Designing a Minibinder Against the Gliding Motility Protein GldH

A single tryptophan stands out at the site described here. It lies in a loop of the target, beside a glycine and a lysine, with tyrosines, charged side chains and the edge of some strands nearby. The target is the gliding motility protein GldH from Sphingobacterium, and the binder is a minibinder of 64 residues. Nothing was measured: the structures and the effects of the changes alike were computed with a structure prediction model.

Target sequence: MKKSTFLIGCMTISLFVSCDSNTIMDENVNIYKNAWAHANKPTFDVHISDISKKYDVWLNVRHTSHYPYSNLFILVHQKGANTKLYTYKKELKLADSYGKWTGNTAGSLYTKRSLIHKDYSFPDTGLYHFTFEQNMRDNPLLEVTDIGLNITSK
Starting binder sequence: QEAKISSPNNPELIKKVKKAKKEGSIEKLIEILEKNLKIKFPFDGPEEYLEEMLKKYGFDDDDD

The tryptophan is Trp101 of the target, and its neighbors are Gly99 and Lys100. Other loops supply Tyr69, Ser70, Asn135, Met136, Arg137 and Asp138, while strands supply Asn71, Phe73, Lys89 and Glu91. The starting binder met this surface with its N-terminal segment, its second and third helices, and the loop between those helices. Each candidate below was a changed copy of the template, meaning the best design so far.

The first candidate carried I5H + S6Y + P42W. In the template, Ile5 lay against the target's Gly99, Ser6 made only slight contact with Ser97, and Pro42 rested on Phe73. With these changes applied, contact with the target was predicted to weaken severely, and the template was kept. The model settled on no reliable placement for the binder, so no new contacts could be read. A polar histidine in place of Ile5 and a bulky tryptophan in place of Pro42 are both plausible causes, but the three changes were not separated.

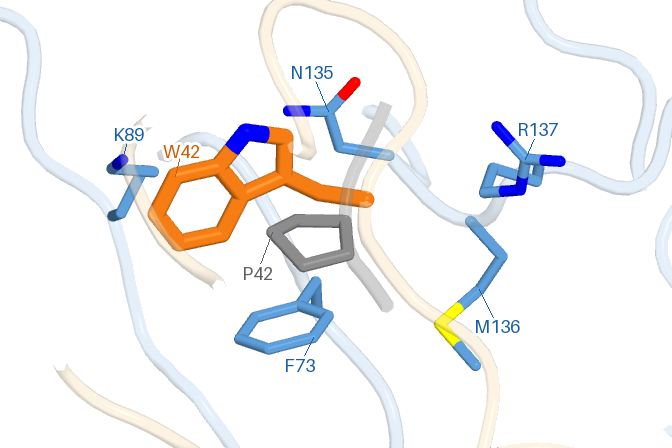
Close-up of P42W, with the old side chain in gray, the new one in orange and target residues including Phe73, Lys89 and Arg137 in blue. Dashes in these pictures mark polar contacts in a single prediction; the text goes by what most predictions agree on, which may be fewer bonds.

The next candidate was E34D. Glu34, on the binder's second helix, formed a salt bridge with the target's Arg137. The change was predicted to compromise affinity severely, so the template stood. Again the binder had no dependable placement. Aspartate keeps the negative charge but is shorter, so it may not have reached Arg137 as well; the contacts alone do not explain so large an effect.

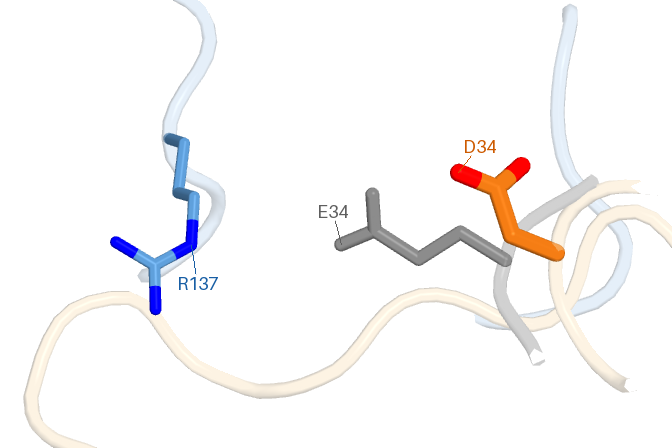
Close-up of E34D, with the target's Arg137.

A3L altered the N-terminal segment, where Ala3 paired backbone to backbone with the target's Gly99. The computed verdict was stabilizing for binding, and A3L entered the template. The backbone pairing remained, and Leu3 now also packed against Pro68, Tyr69, Ser70, Gly99 and Trp101. The larger nonpolar side chain probably helped by covering more of this partly aromatic surface.

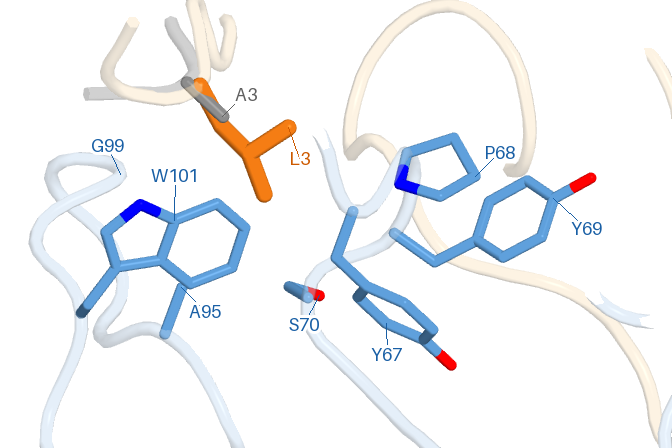
Close-up of A3L, with target residues including Tyr69, Ser70, Gly99 and Trp101.

The following candidate joined K40Q + F43L in the loop between helices. Lys40 made a salt bridge with the target's Asp138, packed on Tyr69 and Met136, and hydrogen-bonded through its backbone to Asn71. Phe43 packed on His38 and Asn135 and paired backbone to backbone with Asn135. With both changes applied, contact with the target was predicted to strengthen, and both were carried forward. Gln40 gave up the salt bridge but hydrogen-bonded to Tyr69 and Asp138 and to the backbone of Arg137 and Asp138, while keeping its own backbone bond to Asn71. Leu43 kept the pairing and packing at Asn135 but lost His38. The added hydrogen bonds of Gln40 may account for the gain, though the changes were not tested apart.

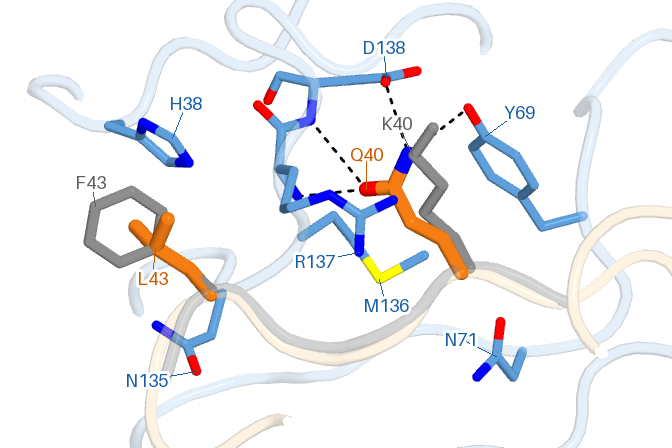
Close-up of K40Q + F43L, with target residues including Tyr69, Asn71, Asn135 and Asp138.

L3I + D44N came next. Leu3 packed on the target's Tyr69, Ser70 and Trp101 and kept its pairing with Gly99. Asp44 hydrogen-bonded through its backbone to Lys89 and Asn135, and also bonded to and packed on Asn135. The pair was predicted to spare affinity, leaving it about the same, and the template was unchanged. Ile3 held the Gly99 pairing and packed on Pro68, Tyr69, Gly99 and Trp101, while Asn44 kept every contact of Asp44. Isoleucine is a nonpolar side chain of similar size, which fits the result.

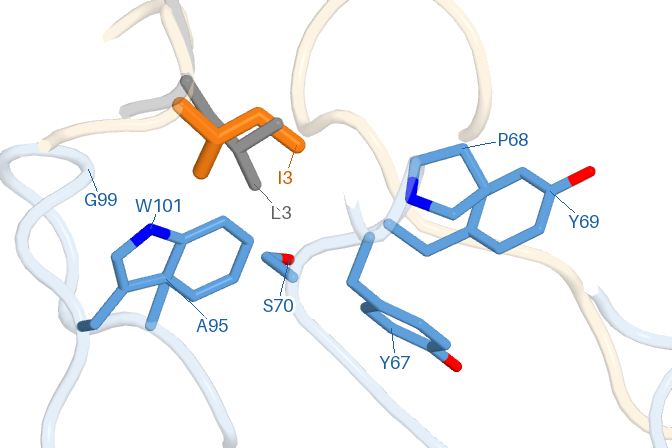
Close-up of L3I, with target residues including Tyr69, Ser70, Gly99 and Trp101.

Q40H tested the residue that now bonded to the target's Tyr69 and Asp138. The computed verdict was destabilizing for binding, and Gln40 stayed in the template. His40 still packed on Tyr69, Met136 and Arg137, and still bonded to Asp138, but its hydrogen bond to Tyr69 was gone. Elsewhere, Glu34 lost its salt bridge with Arg137, although the binder's Glu27 gained one. Histidine's different shape may have suited this crowded set of polar partners less well.

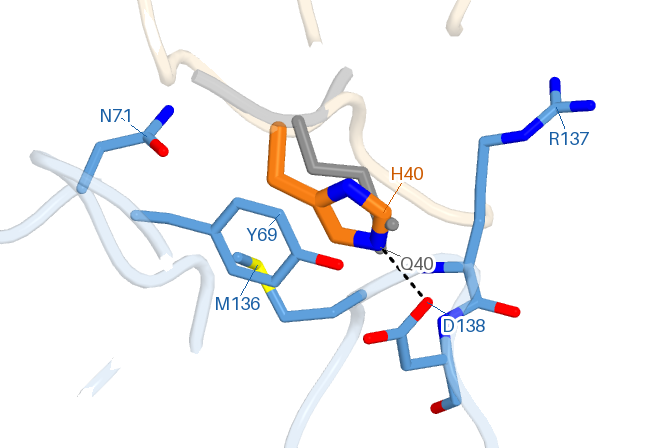
Close-up of Q40H, with target residues including Tyr69, Asn71, Arg137 and Asp138.

In L43T + Y49E, Leu43 supplied packing and backbone pairing at the target's Asn135, and Tyr49, on the third helix, packed on Phe73 and Glu91 and hydrogen-bonded to Glu91. With both changes applied, contact with the target was predicted to weaken, and neither was adopted. Thr43 kept the pairing and bonded to the backbone of Met136 but lost its packing on Asn135. Glu49 still packed on Phe73 and gained a salt bridge with Lys89, yet lost Glu91. The new polar contacts perhaps failed to repay the loss of nonpolar and aromatic surface; which change mattered more is unknown.

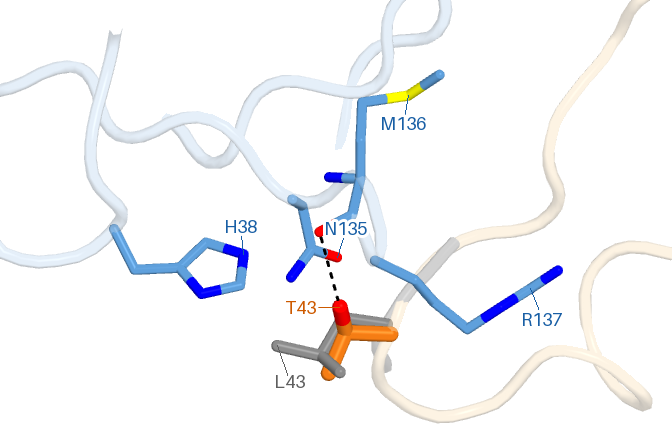
Close-up of L43T, with the target's His38, Asn135, Met136 and Arg137.

Q1Y + I5T + I39N changed three positions. Gln1 just brushed the target's Gly99, Ile5 packed on it, and Ile39 packed on Asn71. The combination was predicted to compromise affinity severely, so the template remained. Tyr1 packed on Ser65 and Asn39 gained contacts with Tyr69 and Met136, but Thr5 had no lasting contact, and the backbone bonds from Leu37 and Lys38 to Ser70 disappeared. Replacing two nonpolar isoleucines with polar residues may have been costly, but the result belongs to the whole set.

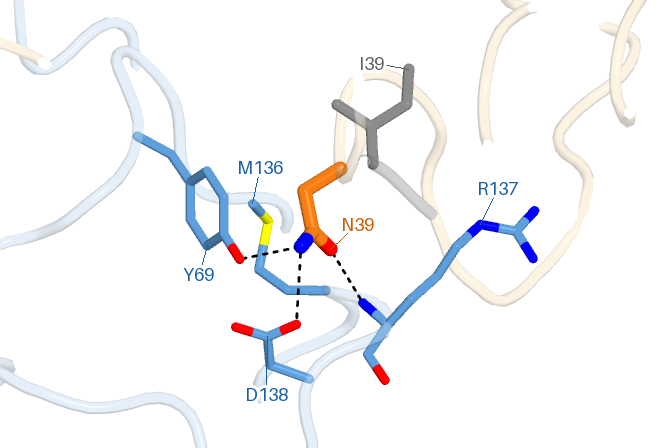
Close-up of I39N, with the old binder laid onto the new pose and the target's Tyr69, Met136, Arg137 and Asp138.

E2N changed a residue that, in this template, only grazed the target's Gly99. The computed verdict was neutral for binding, and Glu2 was retained. Asn2 packed on Gly99 and Lys100. These extra contacts brought no predicted benefit, and the change shows no strong need for a negative charge here.

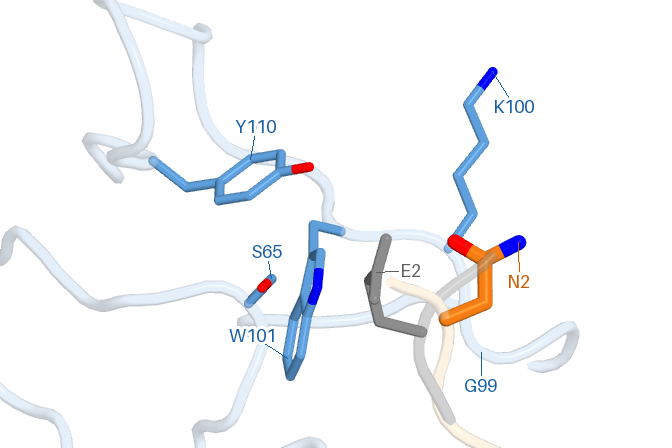
Close-up of E2N, with target residues including Gly99, Lys100 and Trp101.

Q1E changed the first residue, which had only a slight contact with the target's Gly99. With the change applied, contact was predicted to persist essentially unchanged, and the template kept Gln1. Glu1 formed a backbone hydrogen bond to Trp101. Such a bond does not depend directly on side-chain chemistry, so a small effect is unsurprising.

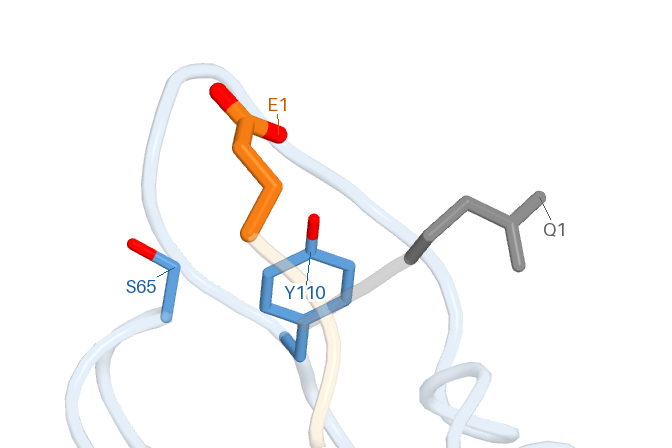
Close-up of Q1E, with the old binder laid onto the new pose and the target's Ser65 and Tyr110.

D44E lengthened the acidic side chain that bonded to the target's Asn135. It was predicted to spare affinity, and Asp44 stayed. Glu44 kept the backbone bonds to Lys89 and Asn135 and the packing on Asn135, but not the additional hydrogen bond there. The retained backbone contacts probably cushioned the change.

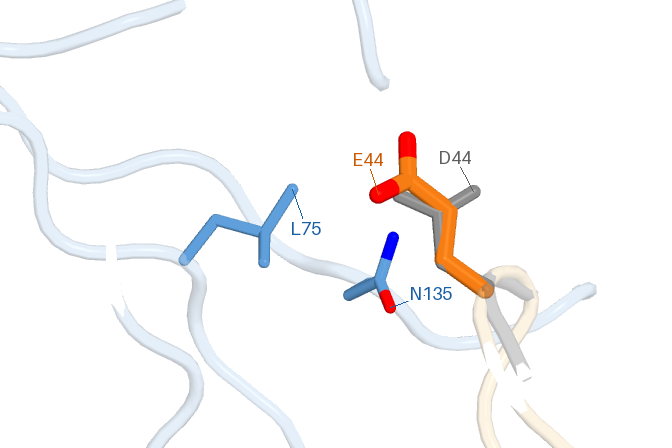
Close-up of D44E, with the target's Leu75 and Asn135.

I39L + Y49F changed Ile39, which packed on the target's Asn71, and Tyr49, which packed on Phe73 and Glu91 and bonded to Glu91. The computed verdict was neutral for binding, and neither change entered the template. Leu39 still packed on Asn71, and Phe49 on Phe73 and Glu91, without the hydrogen bond. Retained nonpolar and aromatic character likely explains the tolerance.

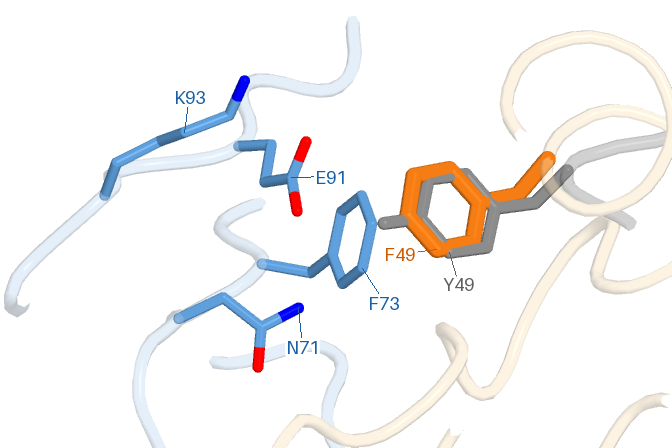
Close-up of Y49F, with target residues including Phe73 and Glu91.

Y57F removed a hydroxyl from a third-helix residue that had no lasting contact with the target. Contact was predicted to persist unchanged, and Tyr57 was kept. Phe57 did not touch the target either, which fits the lack of effect.

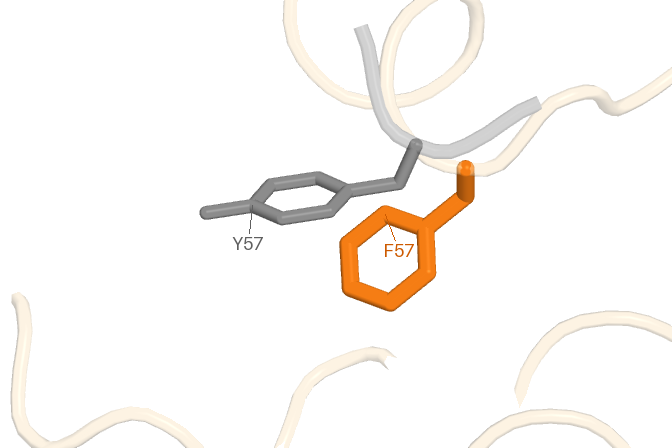
Close-up of Y57F, where no target residue is close enough to be drawn.

L3F returned to the side chain packed on the target's Tyr69, Ser70 and Trp101. It was predicted to spare affinity, with no advantage over Leu3, which stayed. Phe3 preserved those contacts and the Gly99 pairing and added Ala95. Its larger nonpolar surface seems to have been accommodated without a clear gain.

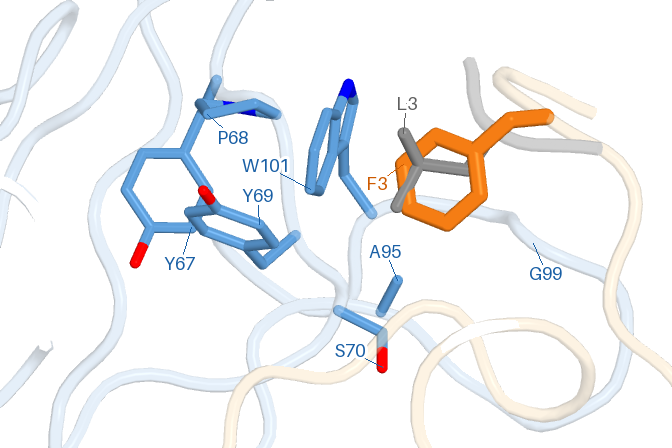
Close-up of L3F, with target residues including Tyr69, Ala95, Gly99 and Trp101.

L37F + F41P + Y57L combined three changes. Leu37 and Phe41 made backbone hydrogen bonds to the target's Ser70 and Arg137, respectively, and Tyr57 touched nothing on the target. The computed verdict was stabilizing for binding, and all three joined the template. Both backbone bonds vanished: Phe37 only skimmed Ser70, and Pro41 only skimmed Phe73 and Arg137. Leu57 remained out of contact. Elsewhere, Ile30 packed on Arg137, and Glu34 and Lys38 on Tyr69, while Glu34 lost its salt bridge with Arg137. The mixed contacts do not clearly explain the gain, nor show which change produced it.

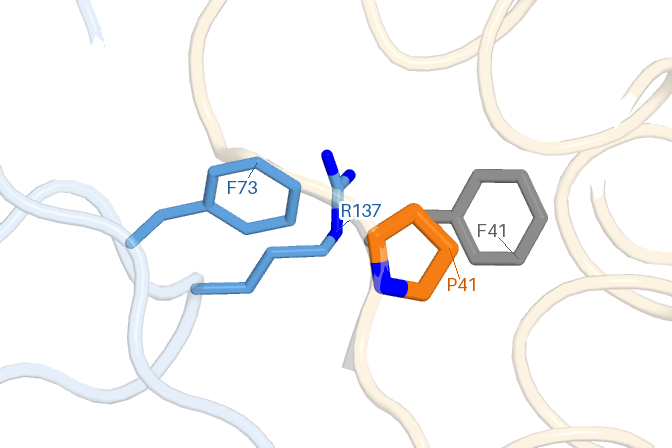
Close-up of F41P, with the target's Phe73 and Arg137.

In E2N + L3K + P41G, Glu2 now packed on and formed a salt bridge with the target's Lys100, Leu3 packed on Tyr69, Ser70, Gly99 and Trp101, and Pro41 had its slight contacts. With all three applied, contact with the target was predicted to weaken severely, and the template was kept. Asn2 and Lys3 held no lasting contact, and even the pairing with Gly99 was lost. Gly41 regained a backbone bond to Arg137, and Glu34 its salt bridge. A charged lysine in place of nonpolar Leu3 is a likely contributor, though not an isolated one.

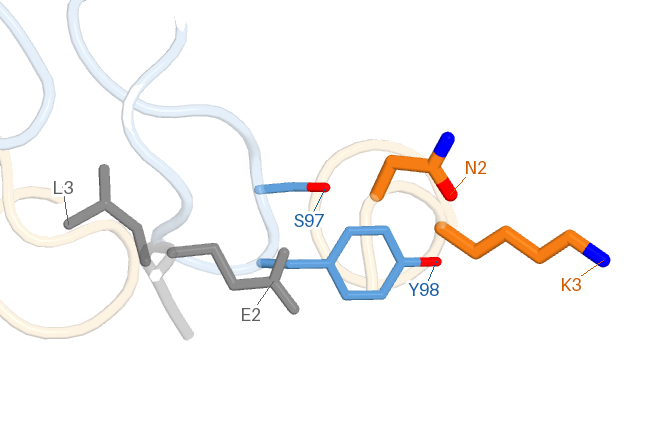
Close-up of L3K + E2N, with the old binder laid onto the new pose and the target's Ser97 and Tyr98.

F37Y + I39Y + P46D altered Phe37, which skimmed the target's Ser70, Ile39, which lightly touched Ser70 and Asn71, and Pro46, which lightly touched Arg137. The set was predicted to compromise affinity, and the template stood. Tyr39 packed on Asn71 and Asp46 formed a salt bridge with Arg137, but Tyr49 lost its contacts with Glu91 and Leu43 its packing on His38. Those losses may have outweighed the new contacts, though the changes cannot be judged singly.

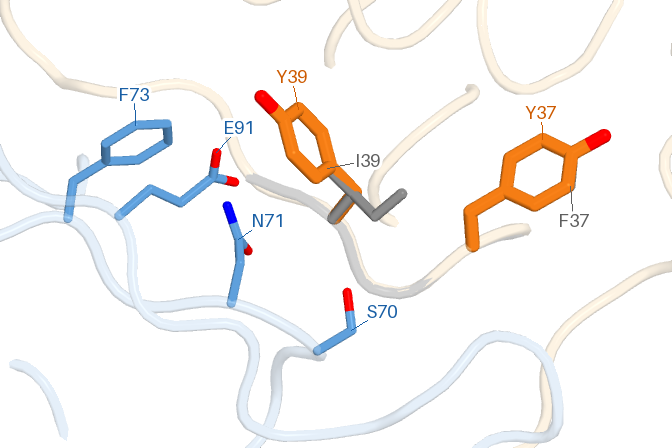
Close-up of I39Y + F37Y, with the target's Ser70, Asn71, Phe73 and Glu91.

The best design overall was therefore the one completed by L37F + F41P + Y57L, which also carried A3L, K40Q and F43L. It was predicted to bind far better than the starting design.

Best binder sequence: QELKISSPNNPELIKKVKKAKKEGSIEKLIEILEKNFKIQPPLDGPEEYLEEMLKKLGFDDDDD

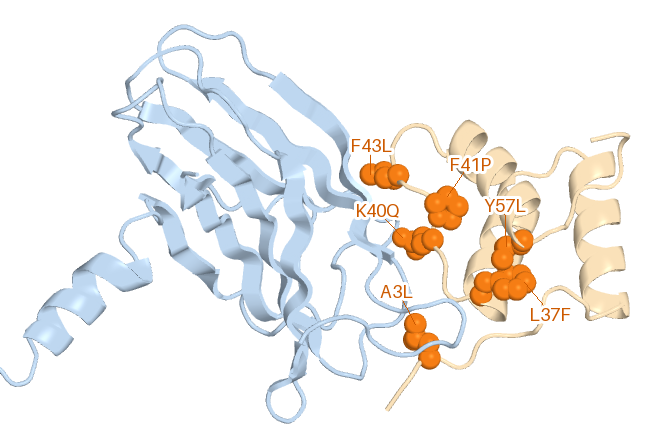
The whole complex, with the target in pale blue, the binder in pale orange and the side chains that differ from the start as orange spheres.

For this target, the predictions favor a nonpolar residue at binder position 3, set against Tyr69 and Trp101 and paired through its backbone with Gly99. Leucine improved on alanine, isoleucine and phenylalanine did about as well as leucine, and lysine appeared in a set that fared far worse. Position 40 favors glutamine over histidine, with hydrogen bonds to Tyr69 and Asp138; its advantage over lysine is less certain, because K40Q arrived with F43L. Position 34 favors glutamate, and shortening it to aspartate is best avoided, whether or not the Arg137 salt bridge is the reason.

Other preferences are more tentative. Nonpolar residues seem suited to positions 5, 39 and 43, since polar replacements there appeared only in losing combinations. An aromatic residue seems suited to position 49, against Phe73 and Glu91, with or without the tyrosine hydroxyl. Position 44 tolerated aspartate, asparagine and glutamate, and positions 1 and 2 each accepted a single polar change. Phenylalanine at 37 and proline at 41 came with a gain, but their separate worth is unknown. Above all, the predictions warn against trading the nonpolar contact at position 3 for charge, and against assuming that a new salt bridge or hydrogen bond will repay packing lost elsewhere.